Target, sorting nexin MVP1 from Komagataella: MTNTLLQNLPPVPIQLENDEESNNWCTEVSIPNYSAIQDSYVVFHILVTTRRGKLELFKRYSEFVKFRQSLLTEAPFKAKAIPKLPPKIMAKIPSKSQLEKRRRGLETFLNFVLLDSDLMGSSIKEFIGAKNER

Starting design, a 91-residue minibinder: LMEKFMKLIDELEELDKKLSRIEVMAIGRSRMSKMLKKLSEDQLKELKKEVEKELIKREGEPSNNPRAAMKRNGLYQLAALIKKVEEEKKQ

Computed backbone of the complex, before any changes:
């Protein structure tokens, strides 16, 4: 498959992410699954539904920790409202029960922060890997 | 075998310069799935081990490097698709 697919794709203007989409950029977010990478760590599969399609993200627990800290720094007025993350688990690979609790807690956290249009800013853009400023 | 998938991930990184992230991930998913469905269960298990080994090697790479992050995301996408294809072959 050469460049035929590229020619048939609709254009994706970078500017759409600035004004109108910042108010409703994300319509749904979930963490439907996760993968254990050997016996070393778990990565969570995140599905973000935007107006232009679905975005897949792959993040480990420590990346959520960094993200939350960045949000607290960027939006201090919302610090009390931003949910805490599920607790840190010391095992390299948590049990199935611990992983499900963590998945649910991380999903709740993302539903709060990604669906809140007032939190859209550089922290969220970095977390989702937005391209228009890089 | 692993080399073919790493070459594909490299191509997707170049497409990312021209297309949206959503488009690149959709292209990657489609092409990886087609390639994976041709593999035997033993080949899939071996590929999975190599993908995970590569991810372990890259564990310490900085998250603020866009190229390193995209390489890891391609590998994560591949790992997830291997699991999906393995389950489909058991049916």
């Amino acid at each position: 498959m050469t460049n035929t697919l590229l020619q048939n794709l609709p254009p994706v203007p970078i500017q759409l992410e600035n004004d109108e989409e910042s108010n409703n950029w994300c319509t749904e977010v979930s963490i439907p699954n996760y993968s254990a990478i050997q016996d070393s760590y778990v990565v969570f599969h995140i599905l973000v539904t935007t107006r232009r399609g679905k975005l897949e993200l792959f993040k480990r627990y420590s990346e959520f920790v960094k993200f939350r800290q960045s949000l607290l720094t960027e939006a201090p007025f919302k610090a009390k409202a931003i949910p805490k993350l599920p607790p840190k688990i010391m095992a390299k690979i948590p049990s199935k029960s611990q992983l499900e609790k963590r998945r649910r807690g991380l999903e709740t956290f993302l539903n709060f922060v990604l669906l809140d249009s007032d939190l859209m800013g550089s922290s969220i853009k970095e977390f989702i890997g937005a391209k228009n400023e890089r | 075998l692993m080399e073919k998938f790493m070459k594909l991930i490299d191509e997707l990184e170049e497409l990312d310069k021209k297309l949206s992230r959503i488009e690149v991930m959709a292209i990657g998913r489609s092409r990886m799935s087609k390639m994976l469905k041709k593999l035997s269960e033993d080949q899939l298990k071996e590929l999975k081990k190599e993908v995970e080994k590569e991810l372990i090697k890259r564990e310490g790479e900085p998250s603020n490097n866009p190229r390193a992050a995209m390489k890891r995301n391609g590998l994560y996408q591949l790992a997830a698709l291997i699991k999906k294809v393995e389950e489909e072959k058991k049916q």

The site lies mostly on target strands, where I37, Y41, V43 and F58 offer a hydrophobic surface, with charges at E56 and R60. Binder helices 3 and 4 cover this surface, while helix 2 meets target residues 52–56. Below, residues belong to the binder unless marked as the target's. All structures and binding effects are computed predictions, not laboratory measurements.

## Round 1: I56N and Y76L

I56 rests against target I37 and Y41. Y76 touches target Y41, V43 and F58, hydrogen-bonding to the first. The pair is expected to hurt badly. N56 bonds to target Q38 and S40, and L76 keeps only target V43 and F58. Both leave target Y41, which probably outweighs the new bonds.

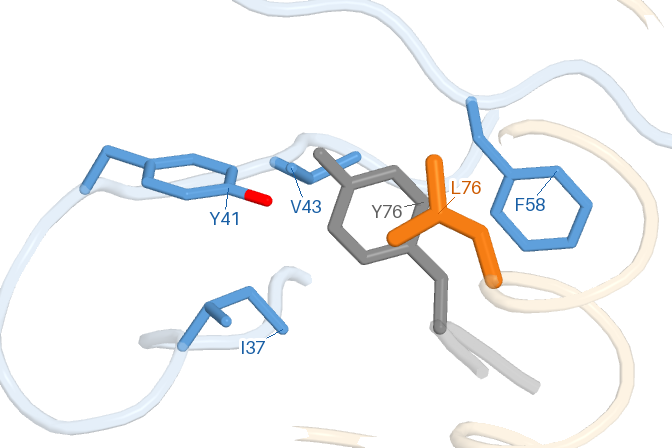
Y76L (old side chain gray, new orange) beside target I37, Y41, V43 and F58 (blue). In every panel, a dashed line is a polar contact in that particular model; the text counts only contacts that most of the models share.

## Round 2: E52H and Y76M

Alongside Y76, this round changes E52, which touches target I37 and Q38 and bonds to the latter's backbone. These edits are expected to hurt greatly. H52 loses target Q38 and M76 loses target Y41, so two missing hydrogen bonds may contribute.

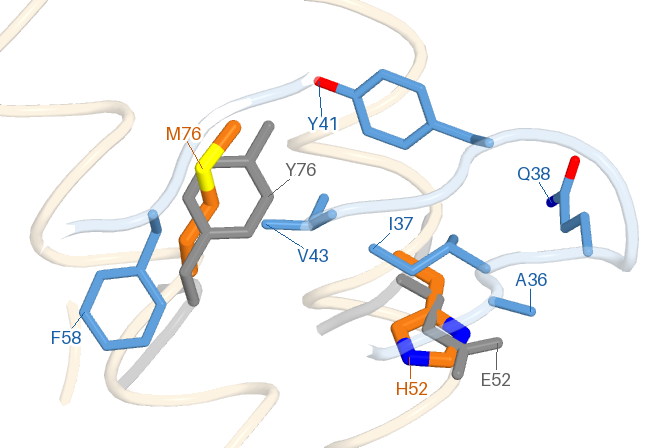
Y76M and E52H with target I37, Q38, Y41 and F58.

## Round 3: I27K, G28A, E52Q and A79E

I27 grazes target L5 and L9, E52 holds target I37 and Q38, and G28 and A79 lack steady partners. The set is expected to help and becomes the working design. Q52 keeps glutamate's contacts, while K27 and A28 make no lasting ones. E79 and K83 now hydrogen-bond to target S35, and E59 to target S40. This wider polar network may explain the gain, though no edit is isolated.

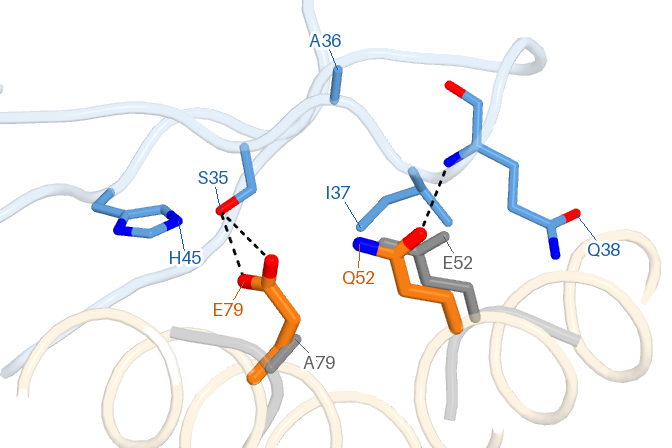
E52Q and A79E with target S35, I37 and Q38.

## Round 4: R21K and L55M

R21 lies on target L55 and bonds to the backbone of target G129; the binder's own L55 touches target I37. The changes are expected to hurt severely. The binder shifts, and although both new residues still pack, hydrogen bonds from positions 21, 52 and 76 disappear. Similar side chains may not preserve the geometry those bonds need.

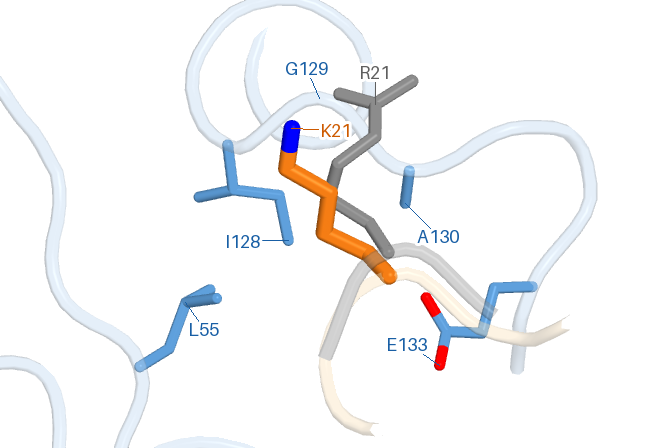
R21K near target L55 and G129, with the old binder overlaid on the new pose.

## Round 5: R29N and E79M

R29 forms a salt bridge with target E56, and E79 bonds to target S35. Replacing both is expected to hurt a great deal. N29 has no stable partner, M79 only brushes the target, and K83 also releases target S35. Asparagine, short and neutral, probably cannot stand in for arginine.

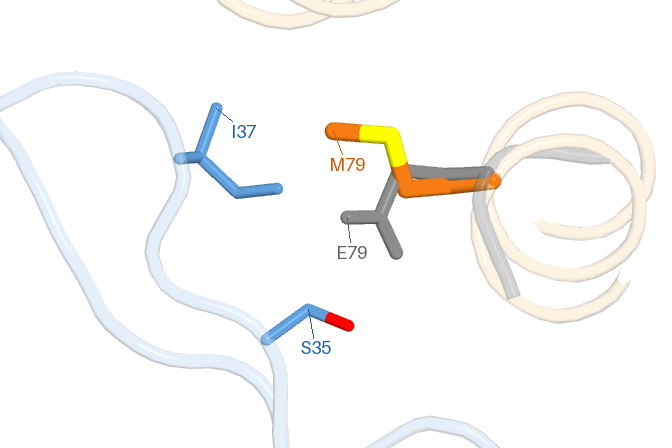
E79M near target S35 and I37, with the old binder overlaid on the new pose.

## Round 6: E59V and Y76M

Loop residue E59 bonds to target S40, touches target Y41 and pairs with target R60; Y76 covers the hydrophobic surface. This combination is expected to hurt sharply. In a shifted pose, V59 holds target R60 through a backbone hydrogen bond, and M76 trades target Y41 for target H45. Losing both charge pairing and ring packing is a likely cause.

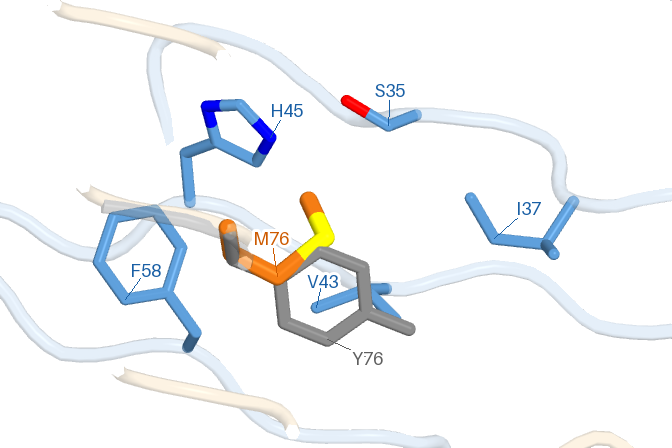
Y76M near target V43, H45 and F58, with the old binder overlaid on the new pose.

## Round 7: L55Y and Y76F

L55 sits against target I37, and Y76 bonds to target Y41. Together the edits are expected to hurt heavily. No reliable binding arrangement emerges, so crowding by the larger Y55 is only a guess.

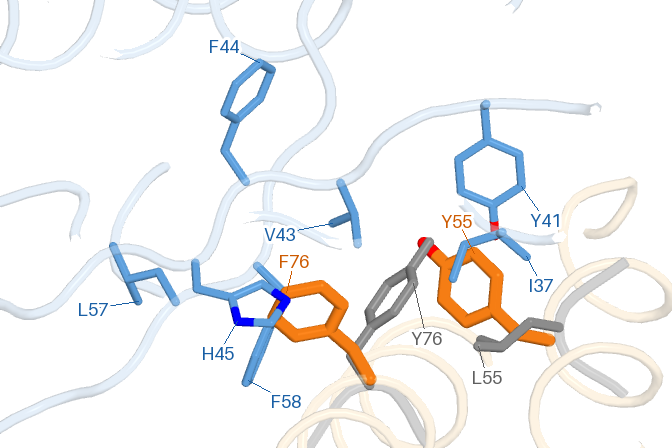
Y76F and L55Y placed on the earlier pose, near target I37, Y41 and F58.

## Round 8: R29H, Q52L, E59V and A80W

R29 and E59 pair with target E56 and R60, Q52 bonds to target Q38, and A80 skims target H45 and F58. The four are expected to hurt greatly. W80 packs against target N33, H45 and F58, but both salt bridges and the glutamine's bond vanish. Added hydrophobic contact apparently cannot repay those losses.

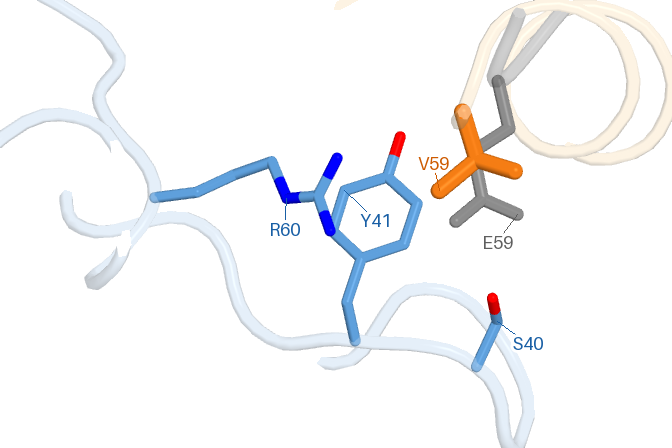
E59V with target S40, Y41 and R60.

## Round 9: L19Y, Q52L, Y76E and K83A

L19 makes a backbone bond with target K131. Q52 bonds to target Q38, Y76 to target Y41, and K83 to target Y34 and S35. Changing them all is expected to hurt severely. The binder cannot be placed with confidence, perhaps because polar anchors go while a charge lands on hydrophobic surface.

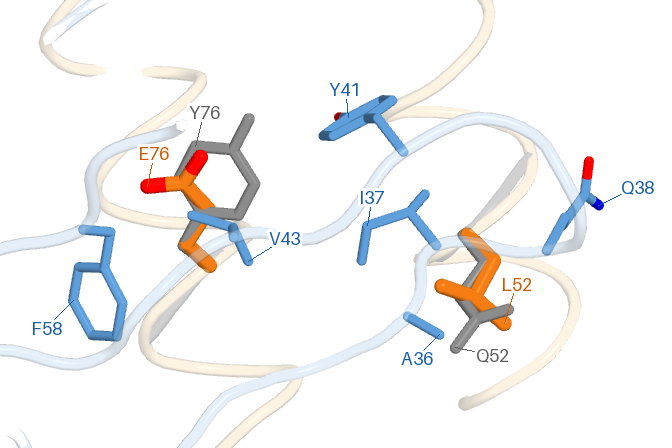
Y76E and Q52L placed on the earlier pose, near target Q38, Y41 and F58.

## Round 10: Q52S and E59Y

Q52 contacts target I37 and Q38, and E59 contacts target S40, Y41 and R60. This pair is expected to hurt. S52 merely touches target Q38, while Y59 lies against target Y41 and R60, with a backbone bond to the latter. The ring may partly offset the lost salt bridge.

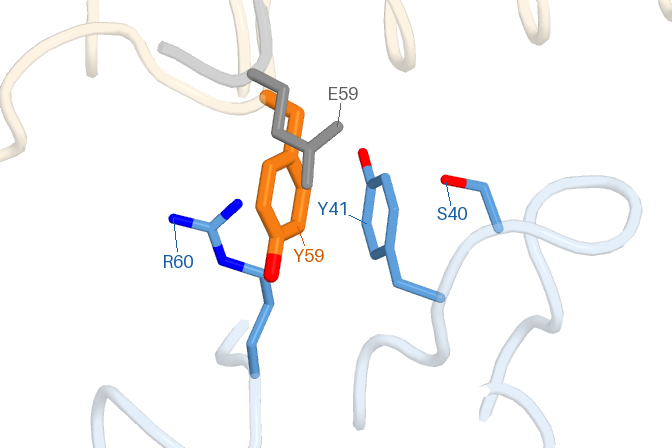
E59Y with target S40, Y41 and R60.

## Round 11: D16S and L55K

D16, in helix 1, makes a backbone bond with target K131, and L55 meets target I37. These edits are expected to hurt badly. The pose is uncertain, but charged lysine plausibly makes a poor neighbor for isoleucine.

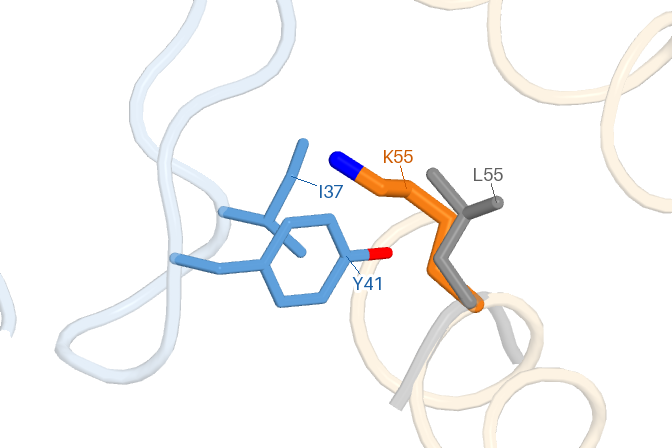
L55K placed on the earlier pose, near target I37 and Y41.

## Round 12: L55M and K83Y

L55 leans on target I37, while K83 bonds to target Y34 and S35. Swapping both is expected to hurt heavily. With no trustworthy pose, contacts cannot explain why.

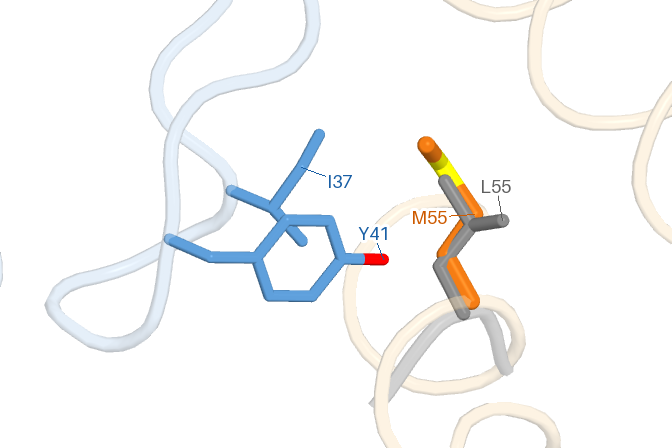
L55M placed on the earlier pose, near target I37 and Y41.

## Round 13: M25Q and N73M

M25, in helix 2, lies on target L55 and E56; N73, in helix 4, hardly reaches target F58. The edits are expected to help, and both join the working design. Q25 hydrogen-bonds to the backbone of target E56, M73 packs against target F58, and Q77 regains a bond to target E56 lost in round 3. Either match could be responsible: an amide for exposed backbone, or a flexible hydrophobic chain for an aromatic ring.

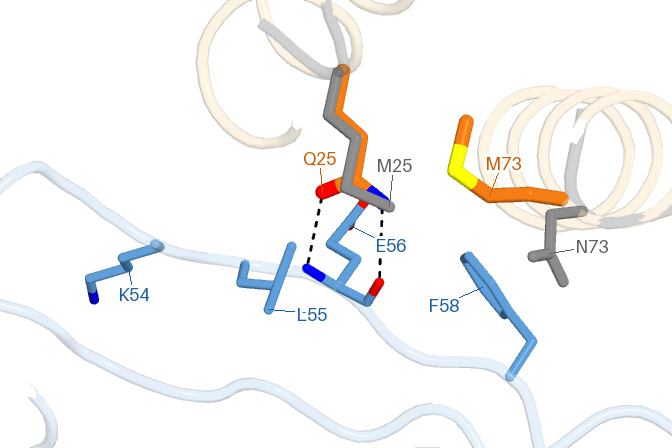
M25Q and N73M with target L55, E56 and F58.

## Round 14: R21Y, I22L, Q52F and I56S

R21 bonds to target G129, I22 spans target residues 52–55, Q52 now bonds to the backbone of target A36 and Q38, and I56 touches target I37. The set is expected to hurt greatly. No dependable pose results; the rings may be unable to replace the hydrogen bonds of arginine and glutamine.

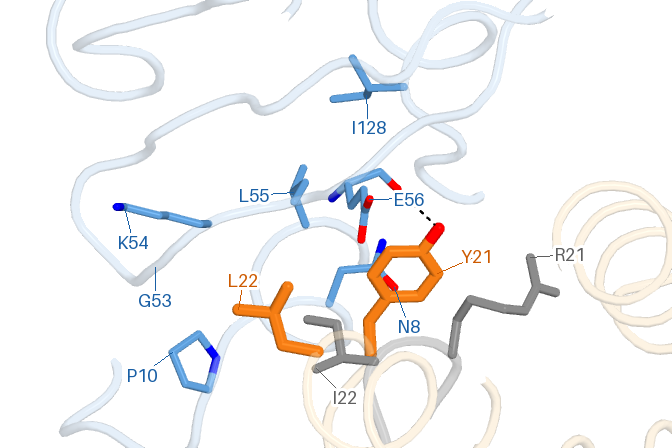
I22L and R21Y with target G53, K54, L55 and I128.

## Round 15: K27I and Y76F

K27 has no steady partner, while Y76 both packs and bonds at target Y41. Predicted binding is essentially unchanged, and the working design stays. I27 remains free, and F76 touches target I37, Y41, V43 and F58. The ring therefore seems to matter more than its hydroxyl.

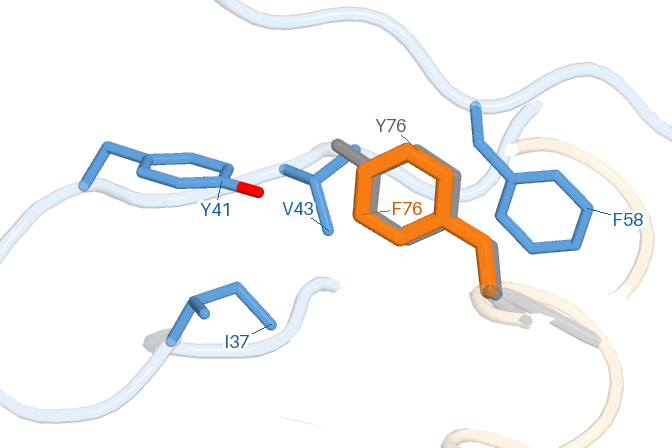
Y76F near target I37, Y41, V43 and F58, with the old binder overlaid on the new pose.

## Round 16: Q25M, Q52E, A69S and M70A

Q25 bonds to the target backbone at E56, and Q52 at target A36 and Q38; A69 and M70 make no lasting contact. This group is expected to hurt sharply. M25 and E52 still pack but lose those bonds, suggesting a role for glutamine's amide, which can donate hydrogen bonds as well as accept them.

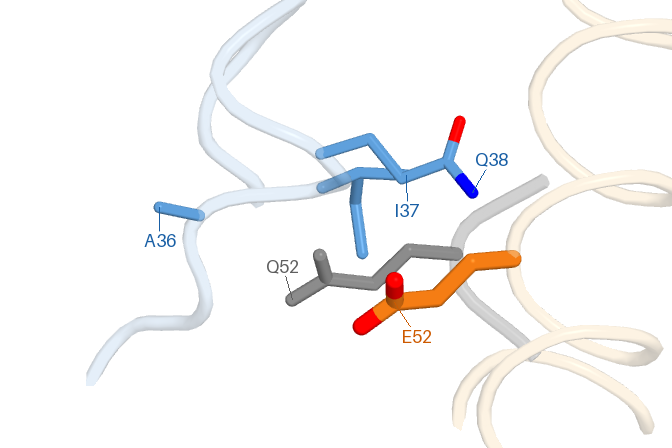
Q52E with target A36, I37 and Q38.

## Round 17: R72Y and Y76F

R72 has no stable target contact, and Y76 occupies the hydrophobic surface. The two edits are expected to hurt severely. F76 packs as in round 15, and Y72 just grazes target Y41. That comparison casts suspicion on R72Y, although the contacts offer no explanation.

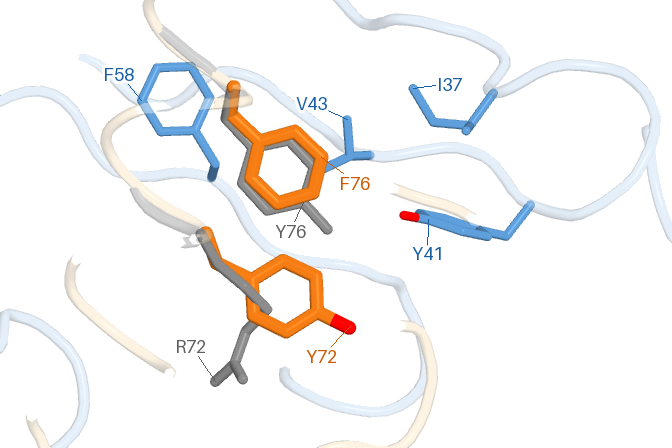
Y76F and R72Y with target I37, Y41, V43 and F58.

## Round 18: R29A and E79K

R29 pairs with target E56, and E79 bonds to target S35. Exchanging them is expected to hurt badly. A29 loses its partner, and K79 rests on target I37 instead. As in round 5, the two broken polar links are the probable cost.

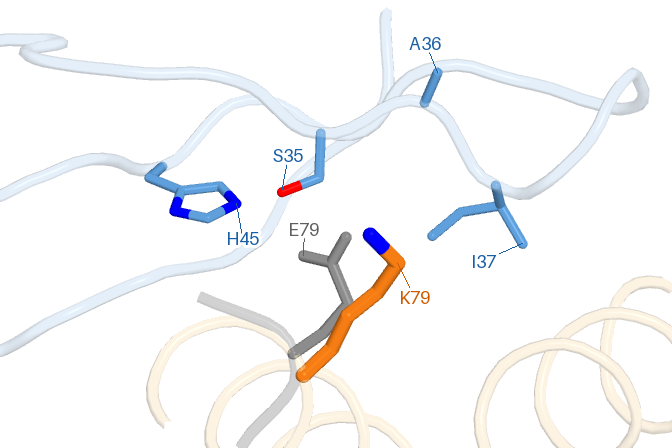
E79K with target S35 and I37.

## Round 19: I22L, R29E, L55Y and E79K

I22 lines target residues 52–55, while R29, L55 and E79 meet target E56, I37 and S35, respectively. The combination is expected to hurt greatly. The binder's placement is unresolved, though repulsion between E29 and target E56 could contribute.

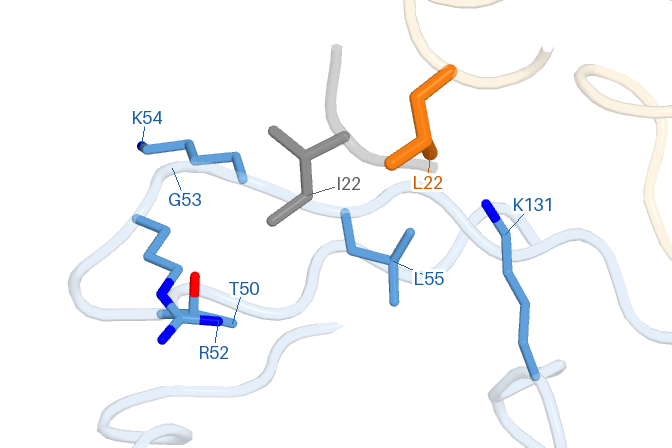
I22L placed on the earlier pose, near target R52, G53, K54 and L55.

## What this target wants

The best design comes from round 13 and is predicted to bind better than the start, with a confidently modelled interface. It carries M25Q, I27K, G28A, E52Q, N73M and A79E: LMEKFMKLIDELEELDKKLSRIEVQAKARSRMSKMLKKLSEDQLKELKKEVQKELIKREGEPSNNPRAAMKRMGLYQLEALIKKVEEEKKQ

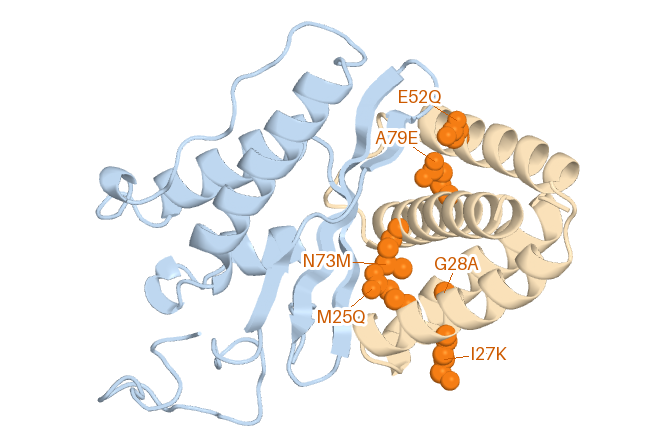
The final complex, with the target pale blue, the binder pale orange and changed side chains as orange spheres.

The predictions favor a hydrophobic center: an aromatic ring at 76 over target Y41, V43 and F58, methionine at 73 against target F58, and aliphatic L55 and I56 on target I37. Around it, they favor R29 and E59 opposite the charges of target E56 and R60, glutamines at 25 and 52 for the target backbone, and E79 and K83 at target S35. R21 and I22 hold the region around target L55.

Because edits always come in groups, each preference is an inference. On that footing, the predictions argue against removing the ring at 76, replacing leucine at 55, breaking the salt bridges at 29 and 59, or trading hydrogen bonds to the target backbone for hydrophobic bulk.